# Side-chain requirements of a minibinder for a cyclophilin-like protein

The surface covered by the binder consisted of several strands and adjoining loops of a cyclophilin-like domain-containing protein from Chitinophagaceae. An 83-residue minibinder lay against it, mainly through two helices and the loop between them. All structures, and all judgements of whether binding rose, fell or held, were computed rather than measured.

Target sequence, possibly one domain of the protein: MNLNPTKVSAVLCLLTIAACRKSDDNNTSAGKGGNTAVIAKMAHHNISKNIINGTVYIKYNSLDAPANDTYDDSIACQIINEVPIAAFPSLKKGDYYFFARGYDTSFAASVVGGTPYTISDNSTQVDTLAVAVDEKR

Starting binder: NEEFDLSIEEYVDMAERQVAVVRALMRHPGREGARDLLREMVSSSRETALRYLERAEREGDEEGARQIREYIEFFDRALAELQ

In silico complex, binder last:
């Protein structure tokens, strides 16, 4: 007999129920497991075509760049029709901060930038998001 | 998608992430609004995979080539569904 598989299931259910009832985090429910996909697109001076090696980072439950520069996930960009994109499928309603970095070949410079984004409902739509980047100082 | 300076191993790690993202988007209930973009993402990923497959075969990296062929098969199935 396995030790307590039923007890483990019951404990998880109780903790989940308690967390749902007691954890009403205003704009703090951000994370994976939702119904919104966000397609982040990088642009430097509104031009995307020379940006390579792009990566988009995501911070959950924040509208600002994290002070410790620590993000919850990241996606390497694909270049589609000369635009670096990163897709974040299945995001929950909530607040996010998206941060992108890459290299602009026309400026021969590393570029970085970030933008806040709020998913305000549990829409099943796919949202697009422009992430403006600038040359690093 | 161009990752010209990646090793075969680095490409394979990235491609596993690409497959996971594509799989999640294919299951997304609102994917119809992004069907064309998703088709282009998969097509681009497949073209990159073909270039890395040729390189893996040229370098004699049999395990890398095997993994990349599996990714190409997945991309082909995804494209057929997205037609």
């Amino acid at each position: 007999m396995n030790l307590n598989p039923t007890k483990v299931s019951a404990v998880l259910c109780l903790l989940t129920i308690a967390a749902c009832r007691k954890s009403d985090d205003n704009n703090t429910s951000a994370g994976k497991g939702g119904n919104t996909a966000v397609i982040a697109k990088m642009a430097h001076h509104n031009i995307s075509k020379n940006i390579i090696n792009g990566t988009v980072y995501i911070k959950y439950n924040s509208l600002d760049a994290p002070a410790n520069d620590t993000y919850d996930d990241s996606i390497a960009c694909q270049i589609i029709n000369e635009v670096p994109i990163a897709a974040f499928p299945s995001l929950k309603k909530g607040d996010y901060y998206f941060f992108a970095r890459g290299y602009d070949t026309s400026f021969a410079a590393s570029v970085v930038g970030g933008t806040p984004y709020t998913i305000s409902d549990n829409s099943t739509q796919v949202d697009t998001l422009a992430v403006a980047v600038d040359e690093k100082r | 998608n161009e990752e010209f300076d990646l090793s075969i191993e680095e490409y394979v790690d990235m491609a596993e992430r690409q497959v996971a993202v594509v799989r999640a988007l294919m299951r997304h209930p609102g994917r119809e609004g992004a069907r064309d973009l998703l088709r282009e993402m998969v097509s681009s990923s497949r073209e990159t995979a073909l270039r890395y497959l040729e390189r893996a075969e040229r370098e004699g990296d049999e395990e890398g080539a095997r993994q990349i062929r599996e990714y190409i098969e997945f991309f082909d199935r995804a494209l057929a569904e997205l037609q």

In the starting model, binder helix 1 ran from the target's D73 to its P89. The connecting loop met target N35, A37 and T124, while helix 2 crossed target I39, I80 and I85 and hydrogen-bonded to Q78 and N81. Each design was made from the current lead, the best sequence up to that point, and compared with it. All substitutions were in the binder.

## Helix 1 and the connecting loop

The first design carried A24T in helix 1, and its predicted binding worsened. Both alanine and threonine rested against the target's P89, while binder H28 lost its contacts with target A37. Threonine branches close to the backbone and suits a helix less well than alanine, so it may have disturbed the fit without adding a useful interaction.

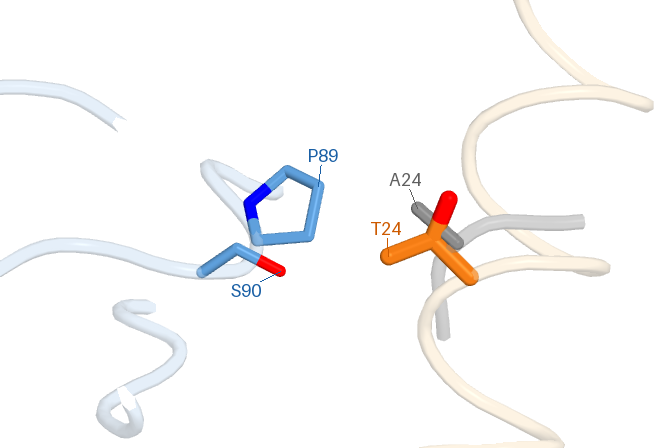
A24T beside target P89 and S90, with the old side chain gray, the new one orange and target residues blue. The close-ups each come from a single predicted structure, whose polar contacts are dashed; the description keeps to bonds found in a majority of the models.

G30Y, in the connecting loop, was flagged for a large possible loss of affinity. The glycine had formed a backbone-to-backbone hydrogen bond with target T124, whereas the variant could not be placed reliably on the target. Such a close approach probably left too little room for an aromatic ring.

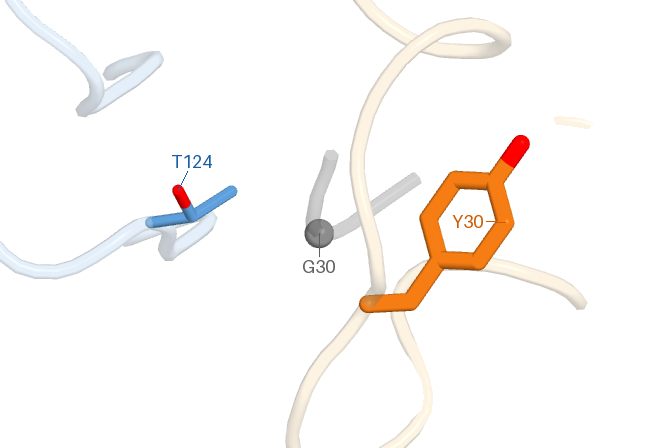
G30Y and target T124.

By the model's reckoning, the R17K variant was a stronger binder than the current lead. Lysine kept the arginine's salt bridge from helix 1 to target D73 and its hydrogen bond to the S74 backbone, and added a nonpolar contact with I75. The slimmer side chain may have delivered the same charge while settling more closely against the strand. R17K was carried forward.

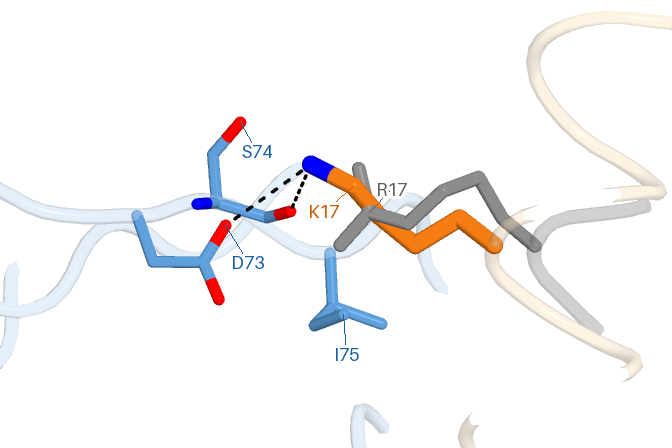
R17K with target D73, S74 and I75.

## Helix 2 and the hydrophobic patch

The next design combined V21P, L37F and M41I, and predicted binding deteriorated sharply. In the lead, V21 of helix 1 touched target A87 and P89, while in helix 2, L37 covered target I39 and I85, and M41 covered I80 and I85. The variant had no dependable binding mode. Proline can break a helix, and the other replacements changed the shape of the hydrophobic face, but these effects could not be separated.

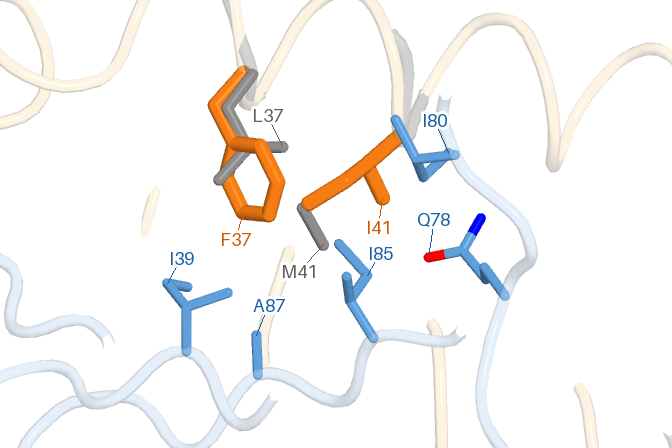
M41I and L37F laid onto the earlier design's pose, with target I39, Q78, I80, I85 and A87.

Q18M, H28V and L37Y together raised the prospect of a severe drop in affinity. Binder Q18, in helix 1, had only grazed target Q78, but H28 in the loop had hydrogen-bonded to the backbone of target N35 and A37. Valine has no side-chain group for such bonds, and tyrosine at 37 would bring a bulky, polar-tipped ring to the target's isoleucines. Either might explain why no convincing complex emerged.

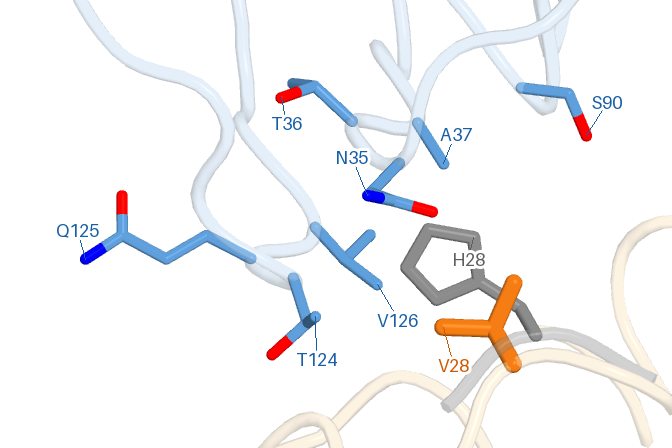
H28V laid onto the earlier design's pose, near target N35, A37 and T124.

The variant with E3Y, A34D and M41R was computed to bind far more weakly than the current lead. Binder E3, in the N-terminal loop, had no stable partner, whereas A34 in helix 2 lay against target V126. Aspartate there and arginine at 41 would each bring a charge onto nonpolar surface, a plausible reason why the placement became uncertain.

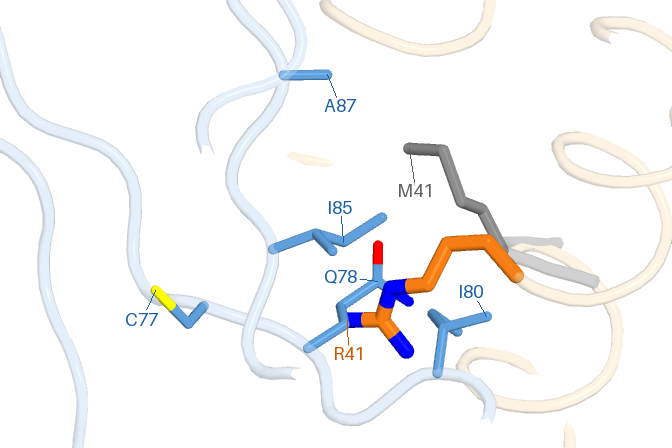
M41R laid onto the earlier design's pose, near target Q78, I80 and I85.

With S44Q, further along helix 2, predicted binding held about level. Serine had scarcely reached target Q78, I79 and I80. Glutamine spanned the gap to hydrogen-bond with the I79 backbone, and binder M41 gained a contact with target Q78. The new bond may have done little more than replace one to water, and the substitution was not retained.

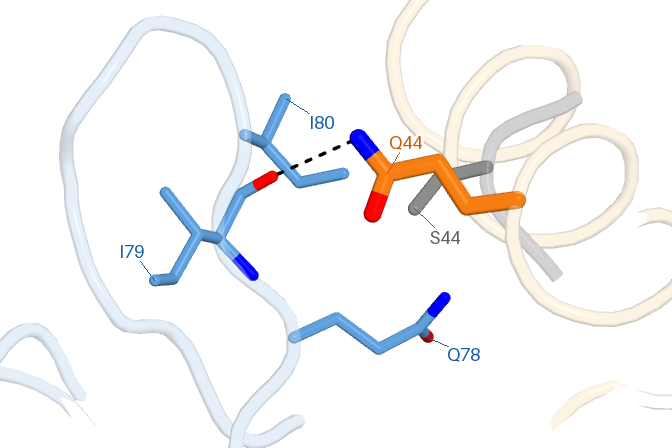
S44Q with target Q78, I79 and I80.

The combination of E2Q, E3K and L37A was flagged as a possible heavy loss of affinity. The binder's N-terminal glutamates had contributed little, with E2 just brushing target I52 and N53. Alanine at 37 would leave target I39 and I85 largely uncovered, the likeliest reason that no reliable arrangement was found, although the altered charges may also have mattered.

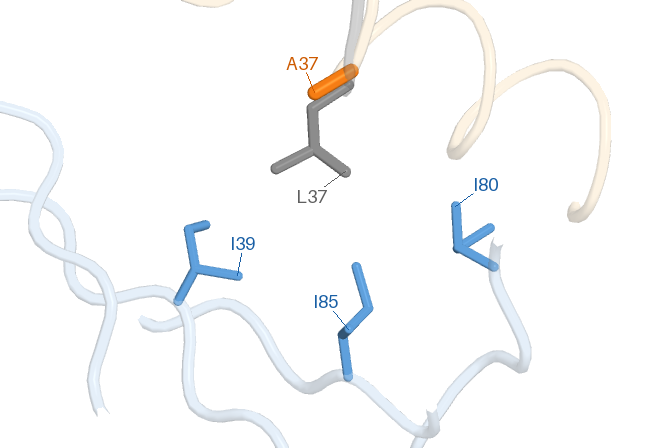
L37A laid onto the earlier design's pose, with target I39, I80 and I85.

In the model, S44H bound more strongly than the current lead. Where serine had made only glancing contact, histidine hydrogen-bonded to target Q78 and lay against both Q78 and I80, although binder M41 lost touch with I80. Since glutamine had also supplied a hydrogen bond without evident benefit, the advantage probably came from a ring that could bond and cover surface at once. S44H joined R17K in the lead.

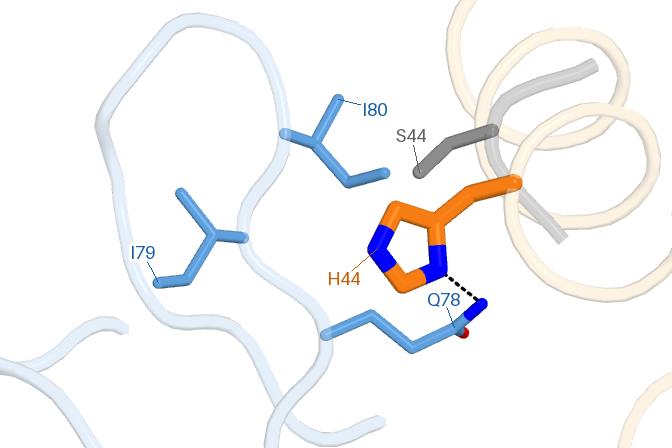
S44H with target Q78, I79 and I80.

## The nonpolar faces of the helices

Returning to helix 1, the V21S design was predicted to bind less well. Serine still touched the target's P89, as valine had, so no contact partner was lost. A small hydroxyl-bearing side chain buries less nonpolar surface against a proline ring, however, which probably accounted for the decline.

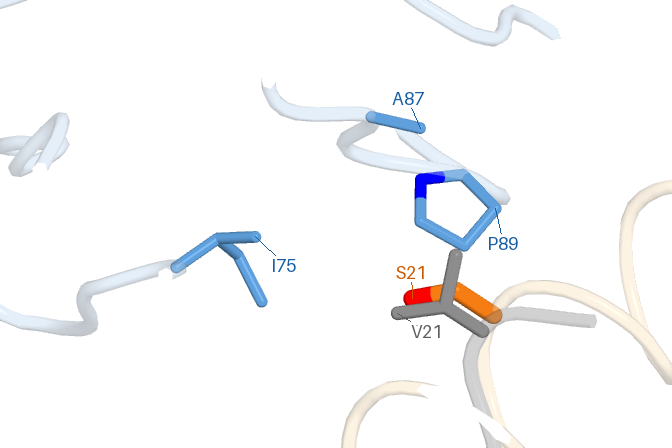
V21S with target I75, A87 and P89.

M41S, in helix 2, was marked as a possible loss of affinity. Serine preserved the methionine's backbone hydrogen bond to target Q78 and added one through its side chain, but gave up the contact with I85. Elsewhere, binder L37 reached target I80, and binder H28 gained Q125 while losing A37. The extra polar bond apparently could not repay the loss of hydrophobic cover.

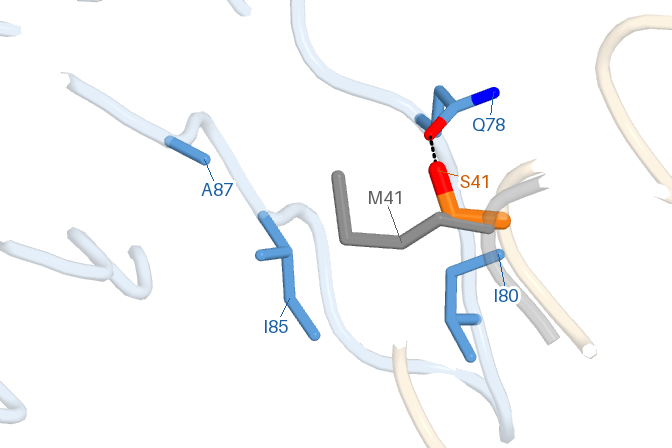
M41S with target Q78, I80, I85 and A87.

The variant carrying N1S, D5E and L37M was a weaker predicted binder than the current lead. In the N-terminal loop, position 1 lost a faint contact with target I52 and position 5 remained without a steady partner. Methionine at 37 met target I39 and I85 just as leucine had. Its greater flexibility may have carried a cost, but the contacts offered no clear explanation.

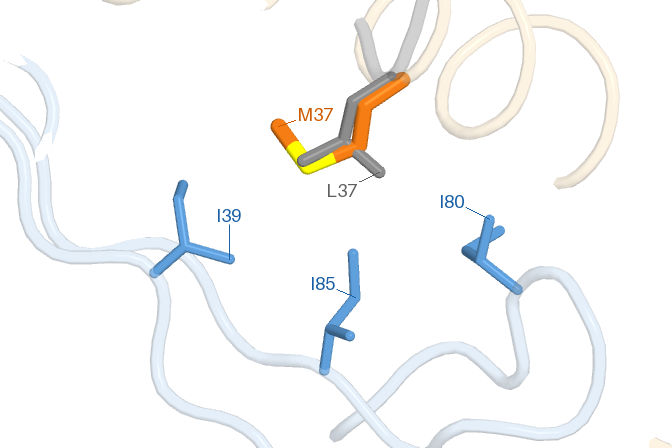
L37M with target I39, I80 and I85.

## The loops and the helices they flank

For G30A, in the connecting loop, computed binding was essentially unchanged. In the current lead the glycine only skimmed target T124 and V126, and alanine did likewise. Binder H28 lost contact with target A37 and T124, while binder E3 gained contact with I79, including a hydrogen bond to its backbone. The position evidently had room for a methyl group, but the lead kept glycine.

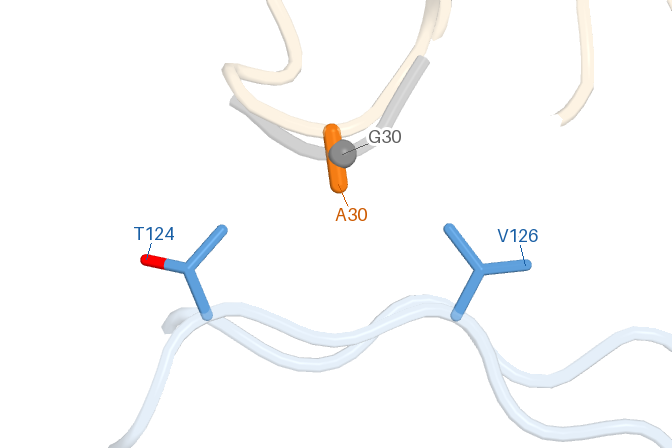
G30A with target T124 and V126.

K17R, V21N and M41T jointly pointed to a steep fall in predicted affinity. The design reversed the earlier lysine substitution and put shorter or more polar groups where the binder had covered target P89 and I85. No trustworthy complex resulted. Each change resembled a disadvantage already seen on its own, although their shares here were unknown.

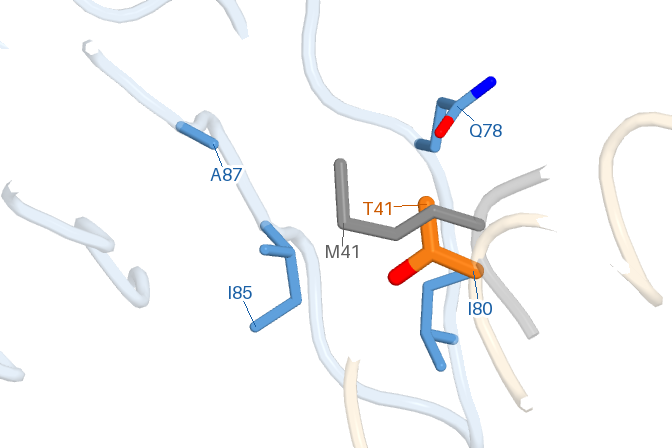
M41T with target Q78, I80, I85 and A87.

By the model's estimate, the variant with E10Y, P29W and L37V was much weaker than the current lead. Binder E10, in helix 1, had no regular contact, but P29 in the loop had rested on target T124. Tryptophan could have crowded or reshaped that loop, and valine at 37 could have fallen short of target I39 and I85. With the binder's position unresolved, neither explanation could be confirmed.

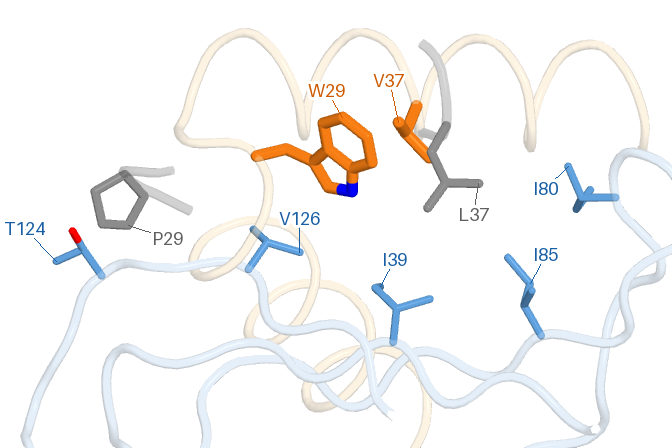
L37V and P29W laid onto the earlier design's pose, with target I39, I80, I85, T124 and V126.

L6F, in the N-terminal loop, left predicted binding about where it was. Leucine had no steady partner, and phenylalanine only just reached target A76, while binder M14 lost its contact with that residue. The larger side chain seemed to offer no net gain in burial and was not kept.

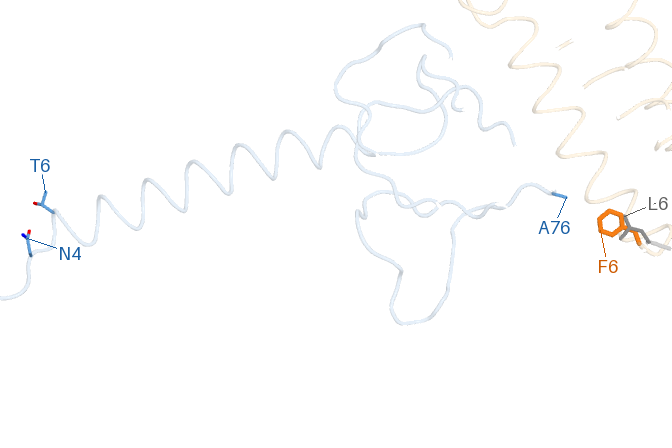
L6F with target N4, T6 and A76.

D5L, A24L and M41Y were flagged together for a major possible loss of affinity. Binder position 5 had no lasting contact, but the other substitutions enlarged side chains already lying against target P89 and I85. Crowding on either helix could explain why the model could not settle on a binding mode.

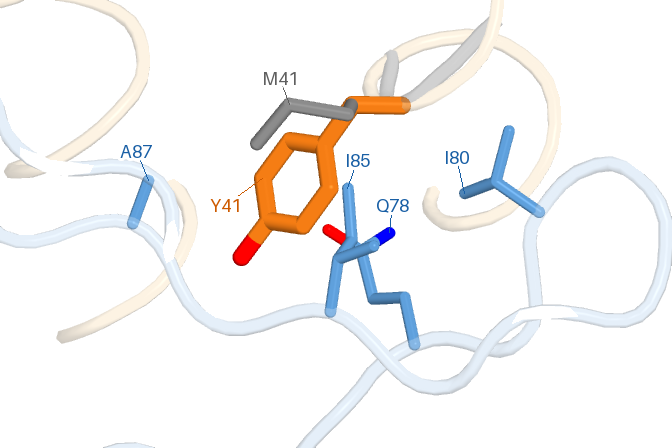
M41Y laid onto the earlier design's pose, with target Q78, I80, I85 and A87.

The variant combining E3N, R27E and G30A was reckoned by the model to be a stronger binder than the current lead. Binder E3 had hardly met target N53, whereas asparagine hydrogen-bonded to the backbone of N53 and C77 and lay against I79. The backbone of binder F4 also gained a hydrogen bond to N53. Position 27, in helix 1, still had no steady partner, A30 remained marginal, and binder H28 lost contact with target A37 and T124. Because an amide can both donate and accept hydrogen bonds, and G30A alone had been neutral, E3N was the most plausible contributor, though it was never separated from R27E. All three substitutions were retained.

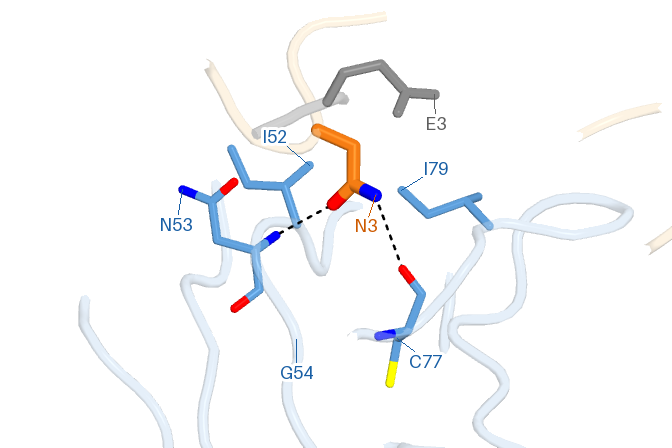
E3N with target I52, N53, G54, C77 and I79.

## What the target wants from a binder

The best design carried E3N, R17K, R27E, G30A and S44H. It was predicted to bind far better than the starting sequence, with a confidently modelled interface.

Final binder: NENFDLSIEEYVDMAEKQVAVVRALMEHPAREGARDLLREMVSHSRETALRYLERAEREGDEEGARQIREYIEFFDRALAELQ

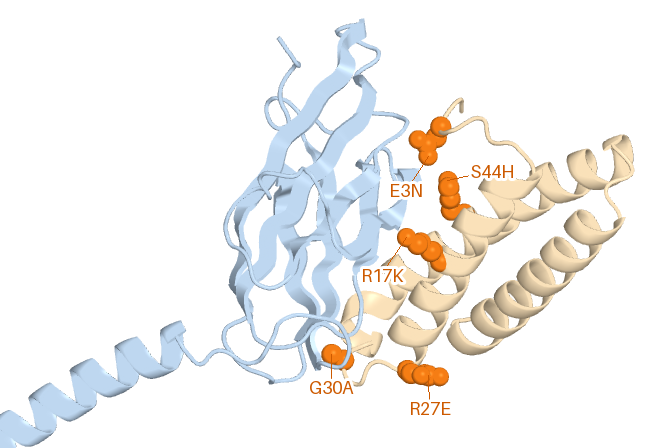
The final complex, with the target pale blue, the binder pale orange and side chains that differ from the start as orange spheres.

On binder helix 1, the predictions favored lysine at 17 opposite target D73 and S74, and a compact nonpolar face around target P89, formed by V21, A24 and L25. On helix 2 they favored leucine at 37 and methionine at 41 over the target's isoleucine patch, and histidine at 44 against target Q78 and I80. The evidence for leucine was indirect, since position 37 was changed only in combinations. Binder E40 and S45 supplied hydrogen bonds to target N81 and Q78, but were never varied.

In the loops, the predictions favored glycine or alanine at binder position 30 and, more tentatively, asparagine at 3 to engage the backbone of target N53 and C77. Binder H28 and P29 remained against target N35 and T124, respectively, though neither was tested alone.

The computed results argued against a bulky ring at binder position 30, threonine at 24, and small polar side chains at 21 or 41. Charged or aromatic groups on the hydrophobic face of helix 2 were also suspect. An added hydrogen bond did not by itself ensure better predicted binding, and the improved designs paired their polar interactions with new nonpolar contact.